The target was the bacillithiol system redox-active protein YtxJ from Bacillales.

Target sequence: MSELPLITSEEQWESWLEESRKQPLLLLKHSTQCPISAEAFEAFRAFSGTSQAKSVRMGVVTVIEHRPVSNAIAEQLQVKHESPQALLIKDGKAVWHASHWNVTQESLAQAVAAHT

Starting minibinder sequence: SILTMIAARKKREAERLVKRAKAMGHDTEDFEDSFKIMMEKFAVSDAKEQRKLLRMMQQSIDILKRLVA

Computed backbone of the complex, before any changes:
């Protein structure tokens, strides 16, 4: 929890999106109402502790509490909103995404390896 | 099957709770998406996984019940 930054405003999101031009961003859209999302969050957190995660900036959006941020992400990246949803973002574009039970430590590791 | 009948009852309860939550102005988009995905997985799962999914469906329902209480 304390090691994963939360993105809580559109202004903050815009800054993160711009930084994706320098370092890839791995983002989790997390729902506090969803048991599937809790499993995905644990996988995301576990991945953040691995050496493979050092090549990406990792962040979380709690989608219900910050719906405008969640909507902006979907609109700007042109990826249909789902929750949980992990996205790997490079140069302001989603180069990979996965949703629901496909958000696993293995899938996150594979995505980062393939795109970094 | 008995598990399928239980899932159908949970689906109907979830639909009623969603209607109430929407009428109160709550954001139910992620709950609806999550429940749909659990029902789809249920349809292709064995009994062991179906029982796990029923517990997850109930957890989601209980969260929404507290929201509309």

All structures and outcomes described here were predicted by computation rather than measured.

In the first trial, the binder variant L67M was predicted to bind the target about as well as the starting design. The leucine, in helix 3, only grazed target Q33, and methionine did the same, suggesting that this position contributed little with either hydrophobic side chain. Binder D30 also lost its contact with target S31, at no evident cost. The starting design remained the template, the best design so far and the one on which the next substitution was made.

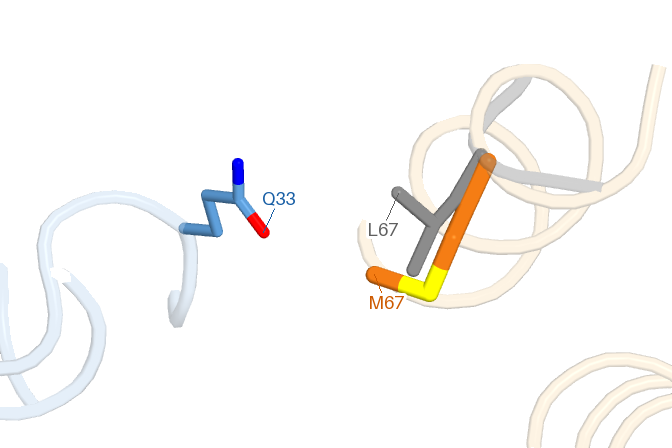
L67M beside target Q33, with the old side chain in gray, the new one in orange and the target in blue. Only one of the repeated predictions is pictured each time, with dashes for its possible hydrogen bonds; the discussion ignores those that don't recur across predictions.

Binding was next modelled for E29R, which neither helped nor hurt. Binder E29, in helix 2, had formed a salt bridge with target R67. The new arginine lay against R67, bringing two positive charges together, and binder D30 again lost contact with target S31. This salt bridge therefore appeared dispensable, although the template kept E29.

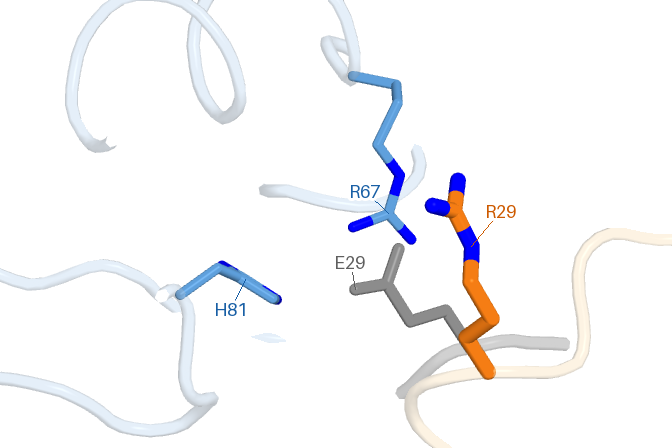
E29R with target R67 and H81.

D30F gave a worse predicted binder than the template and was set aside. Binder D30, also in helix 2, had touched target S31, formed a salt bridge with R67 and hydrogen-bonded to H81. With phenylalanine, the binder could not be placed reliably on the target, probably because an aromatic ring could replace neither polar interaction.

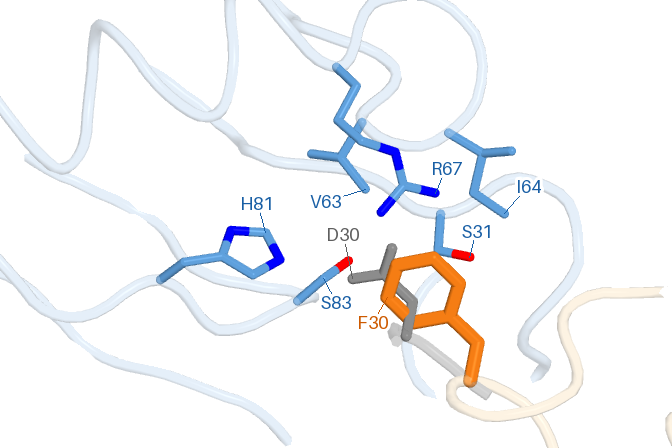
D30F among target residues including S31, R67 and H81.

The D30E variant was predicted to be a better binder than the template. Glutamate retained the contacts with target S31, R67 and H81, and added packing against V63 and I64 and a hydrogen bond to S83. In this background, the extra methylene group apparently let the same charge reach more of the site. E30 was carried forward.

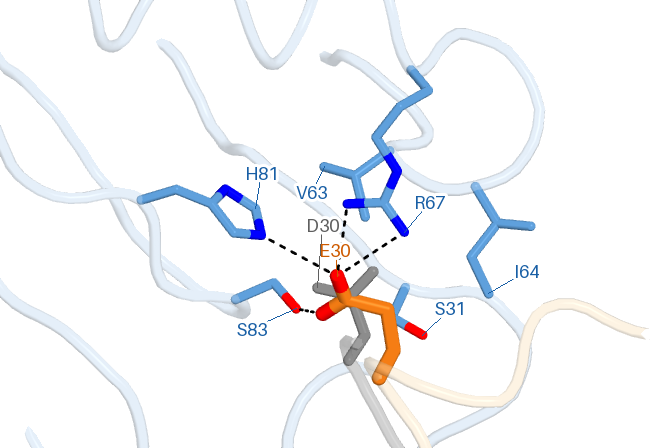
D30E with target S31, V63, I64, R67, H81 and S83.

When I37L was evaluated, predicted binding was about the same. From helix 2, binder I37 had rested against target I36, H100 and W101. Leucine kept I36 and H100 but lost W101, while binder E30 lost its hydrogen bond to target S83. A hydrophobic side chain of equal size seemed an adequate replacement, but the template retained I37.

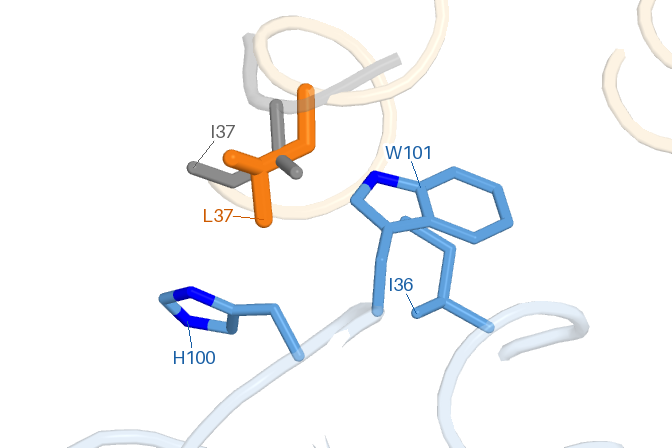
I37L with target I36, H100 and W101.

K41L weakened predicted binding and was not kept. Both lysine and leucine at this helix 2 position lay against target W101, so the contacts did not explain the difference. Lysine's long, positively charged side chain may have suited the indole ring better than a shorter, branched one.

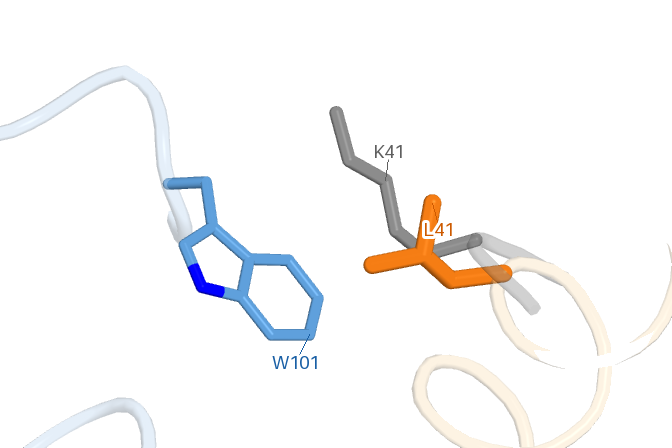
K41L beside target W101.

Relative to the template, the F31K variant was computed to be a better binder. The phenylalanine in helix 2 had scarcely reached target Q33, whereas lysine packed against it and formed a hydrogen bond. A polar side chain able to lie along the glutamine probably suited this loop better. K31 entered the template, although binder E30 lost its hydrogen bond to target S83.

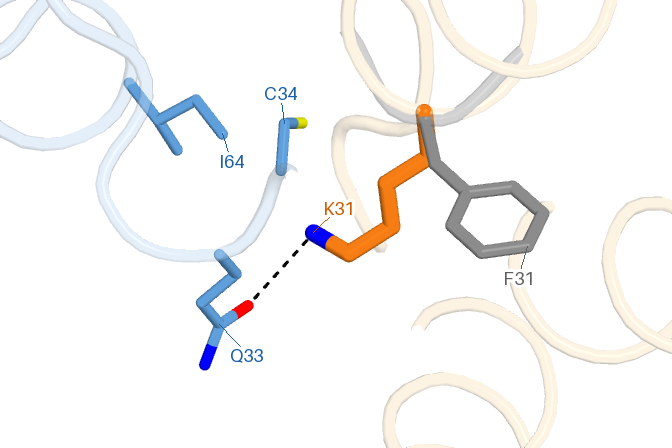
F31K with target Q33, C34 and I64.

Binding was then modelled for D27W, which impaired it severely. D27, in a binder loop, had formed a salt bridge with target R67, whereas tryptophan made no persistent contact with the target. Either the lost charge or the added bulk could have been responsible, and D27 was retained.

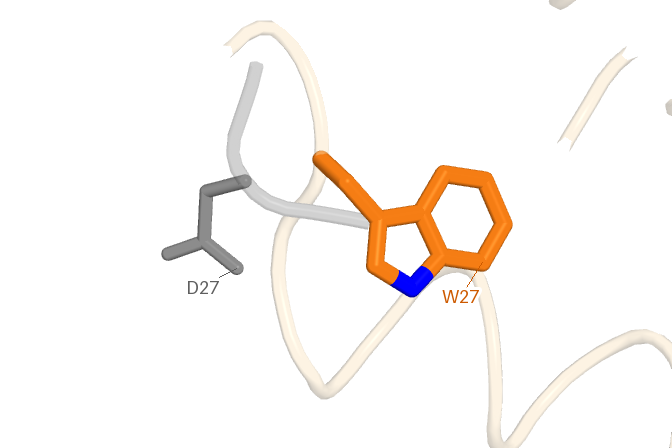
D27W, with the previous binder superimposed on the new pose and no target residue near enough to be drawn.

E30R produced a far worse predicted binder and was rejected. Binder E30 had contacted target S31, V63 and I64, paired with R67 and hydrogen-bonded to H81. The arginine variant had no dependable binding arrangement. Together with D30F, this suggested that the site beside target R67 and H81 called for an acidic residue.

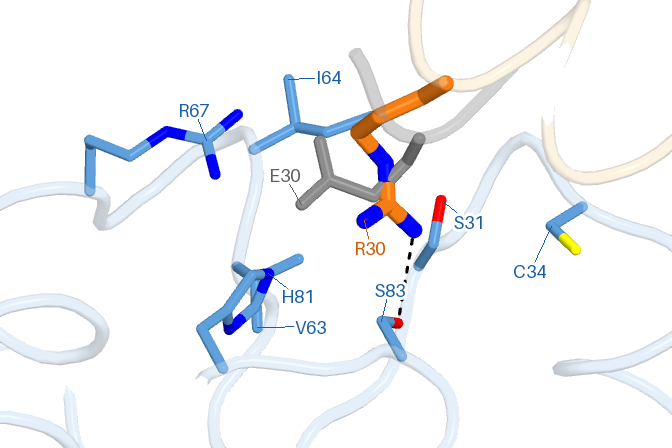
E30R among target residues including S31, V63, I64, R67 and H81.

The variant combining I37M and K52R was predicted to bind less well than the template. Methionine kept the isoleucine's contacts with target I36 and H100 but lost W101. In helix 3, arginine preserved the salt bridge that binder K52 had made with target E39. Elsewhere, binder E30 lost contact with target I64. Neither substitution could be blamed individually, particularly as I37L had given up the same tryptophan contact without penalty. The pair was set aside.

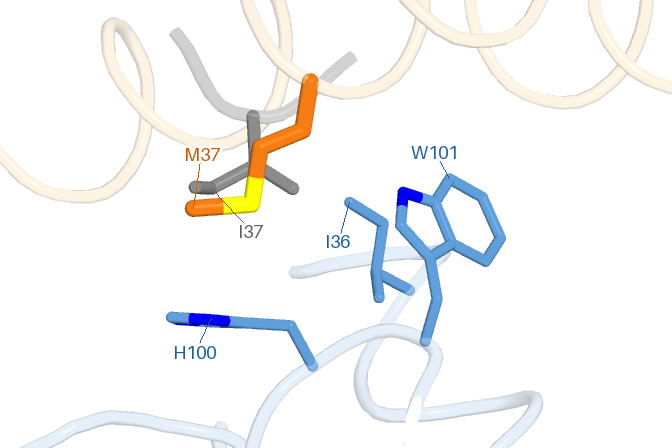
I37M with target I36, H100 and W101.

Evaluation of K31H showed little change in predicted binding. Like lysine, histidine lay against target Q33 and hydrogen-bonded to it, so a polar ring appeared able to fill the same role. Binder E30 regained its hydrogen bond to target S83 without evident benefit, and the template kept K31.

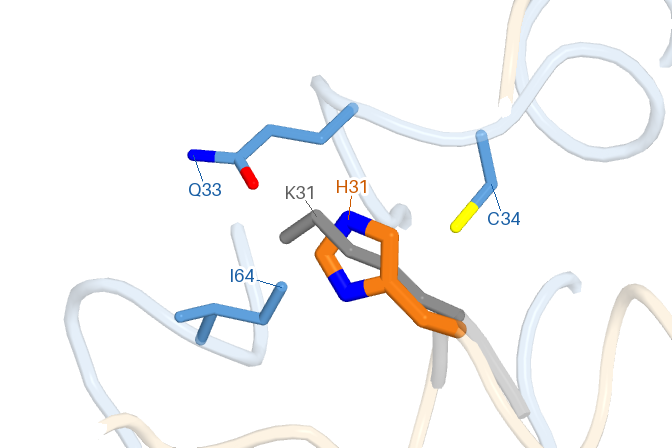
K31H with target Q33, C34 and I64.

K31R left predicted binding essentially unchanged, and lysine again stayed. Arginine remained packed against target Q33 but made no hydrogen bond to it. Close contact with the glutamine thus seemed to matter more than the hydrogen bond itself.

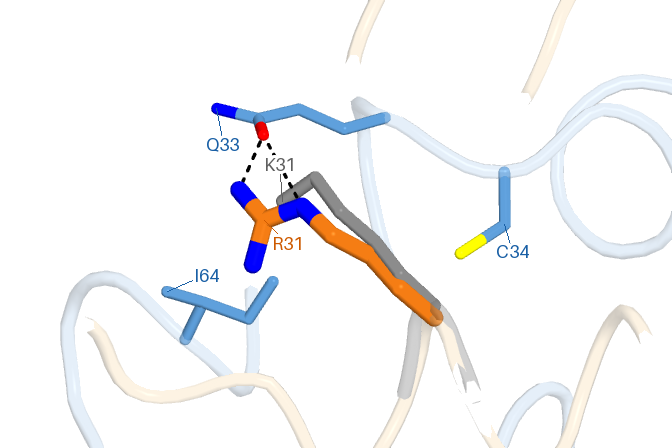
K31R with target Q33, C34 and I64.

The D27Q variant was predicted to be a far worse binder than the template. The salt bridge to target R67 disappeared, and glutamine found no stable contact in its place. Because a modestly sized neutral residue fared poorly, as tryptophan had, loss of the negative charge was a likelier cause than bulk. D27 remained in the template.

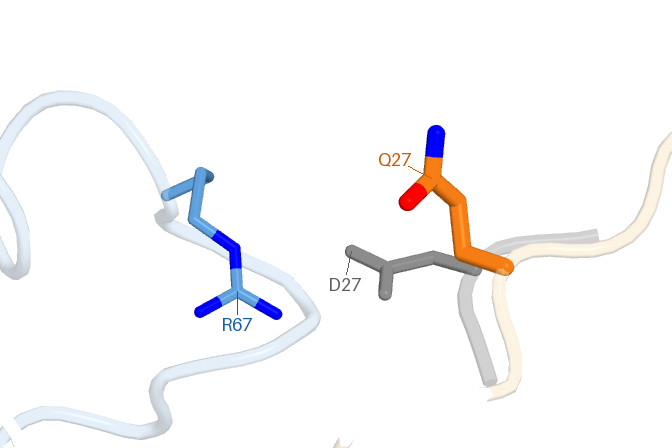
D27Q beside target R67.

Binding was computed for S34E, which improved it. The serine in helix 2 had touched only target C34. Glutamate packed against both C34 and I36 and hydrogen-bonded to the backbone of target I36 and S37, while binder M38 gained a contact with target P35. Backbone NH groups near the start of a helix often lack partners and attract carboxylates, which plausibly explained the gain. E34 was carried forward.

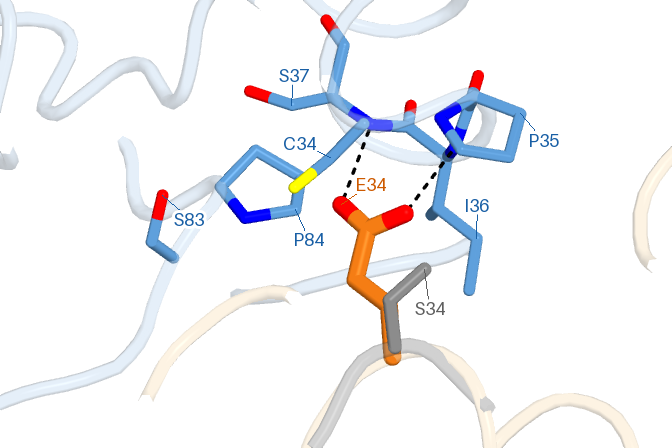
S34E among target residues including C34, P35, I36 and S37.

K31D lowered predicted binding and was not retained. The packing and hydrogen bond between lysine and target Q33 were lost, and aspartate only brushed target C34. Its side chain was probably too short to engage Q33, although its charge may also have contributed.

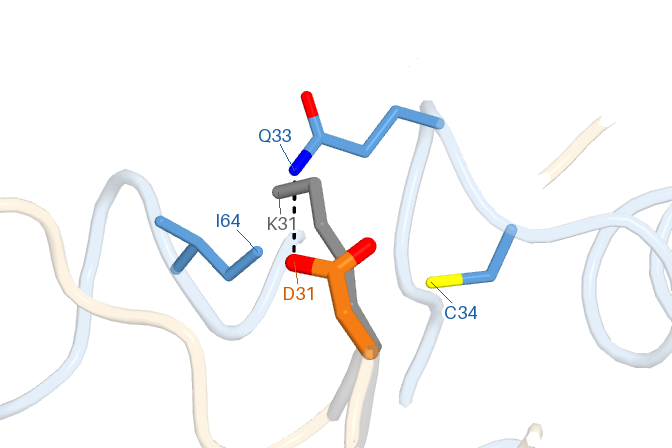
K31D with target Q33, C34 and I64.

The K31V variant was modelled as a worse binder than the template, so K31 stayed. Valine made only marginal contact with target Q33 and C34, in place of lysine's packing and hydrogen bond. Since valine is uncharged, poor contact with Q33 offered the simplest explanation common to valine, aspartate and the original phenylalanine.

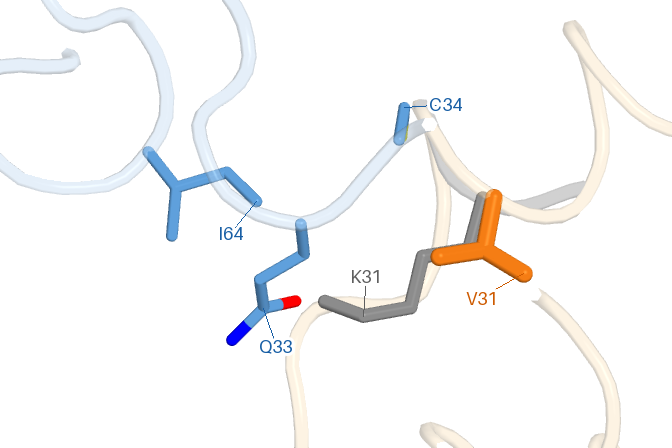
K31V with target Q33, C34 and I64.

Binding was evaluated for the reversion E30D, which was predicted neither to help nor to hurt. Aspartate lost the contact with target V63 but still touched S31, paired with R67 and hydrogen-bonded to H81. By this stage glutamate no longer engaged target I64 or S83, which may explain why its earlier advantage had gone. The template kept E30.

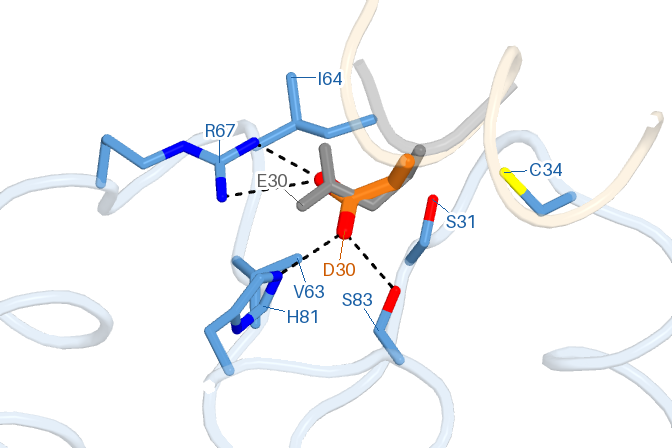
E30D among target residues including S31, V63, R67 and H81.

K52R together with I63T gave a better predicted binder, and both substitutions in helix 3 were kept. Arginine maintained lysine's salt bridge with target E39, and threonine rested against target Q33 as isoleucine had, so the contacts did not account for the gain. A small polar residue may have been a better neighbor for the glutamine, but neither substitution was tested alone, and K52R had also been part of an unfavorable pair.

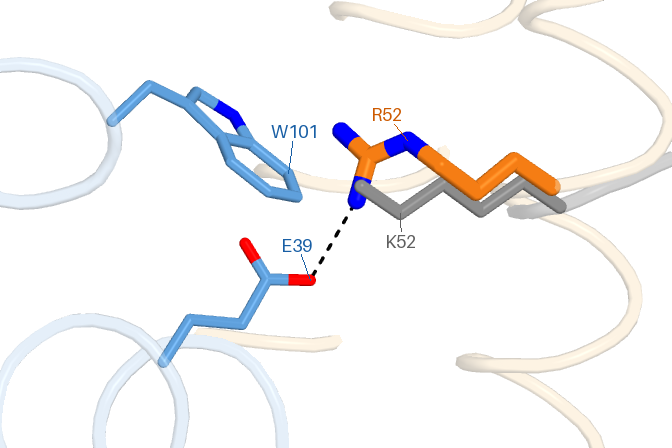
K52R with target E39 and W101.

This variant was the best of the series. It differed from the starting design by D30E, F31K, S34E, K52R and I63T, had a confidently modelled interface, and was predicted to bind far better.

Final minibinder sequence: SILTMIAARKKREAERLVKRAKAMGHDTEEKEDEFKIMMEKFAVSDAKEQRRLLRMMQQSIDTLKRLVA

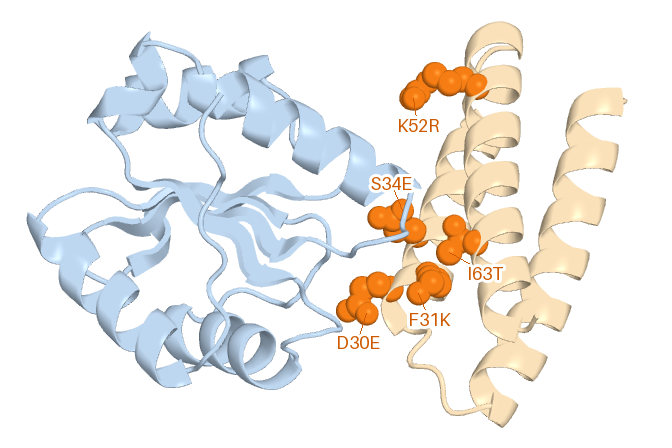
The final complex, with the target in pale blue, the binder in pale orange and the side chains that differ from the start as orange spheres.

Taken together, the predictions favored acidic side chains at three binder positions: aspartate at 27 to pair with target R67, glutamate or aspartate at 30 to engage target R67 and H81, and glutamate at 34 to reach the backbone of target I36 and S37. Binder E29 also paired with target R67 but tolerated charge reversal. Position 31 was best served by a polar side chain able to pack against target Q33, with lysine, histidine and arginine performing alike.

Beside these polar contacts, binder I37, M38, K41, L53, M56 and S60 covered the target surface formed by P35, I36, H100 and W101. Here the predictions accepted isoleucine or leucine at 37 and preferred lysine at 41, while the other positions were not varied. Binder R52 and T63, facing target E39 and Q33 respectively, were supported only as a pair. The predictions argued most strongly against removing the negative charge at 27 or reversing it at 30, and also disfavored phenylalanine at 30 or 31, aspartate or valine at 31, leucine at 41, and the combination of I37M with K52R.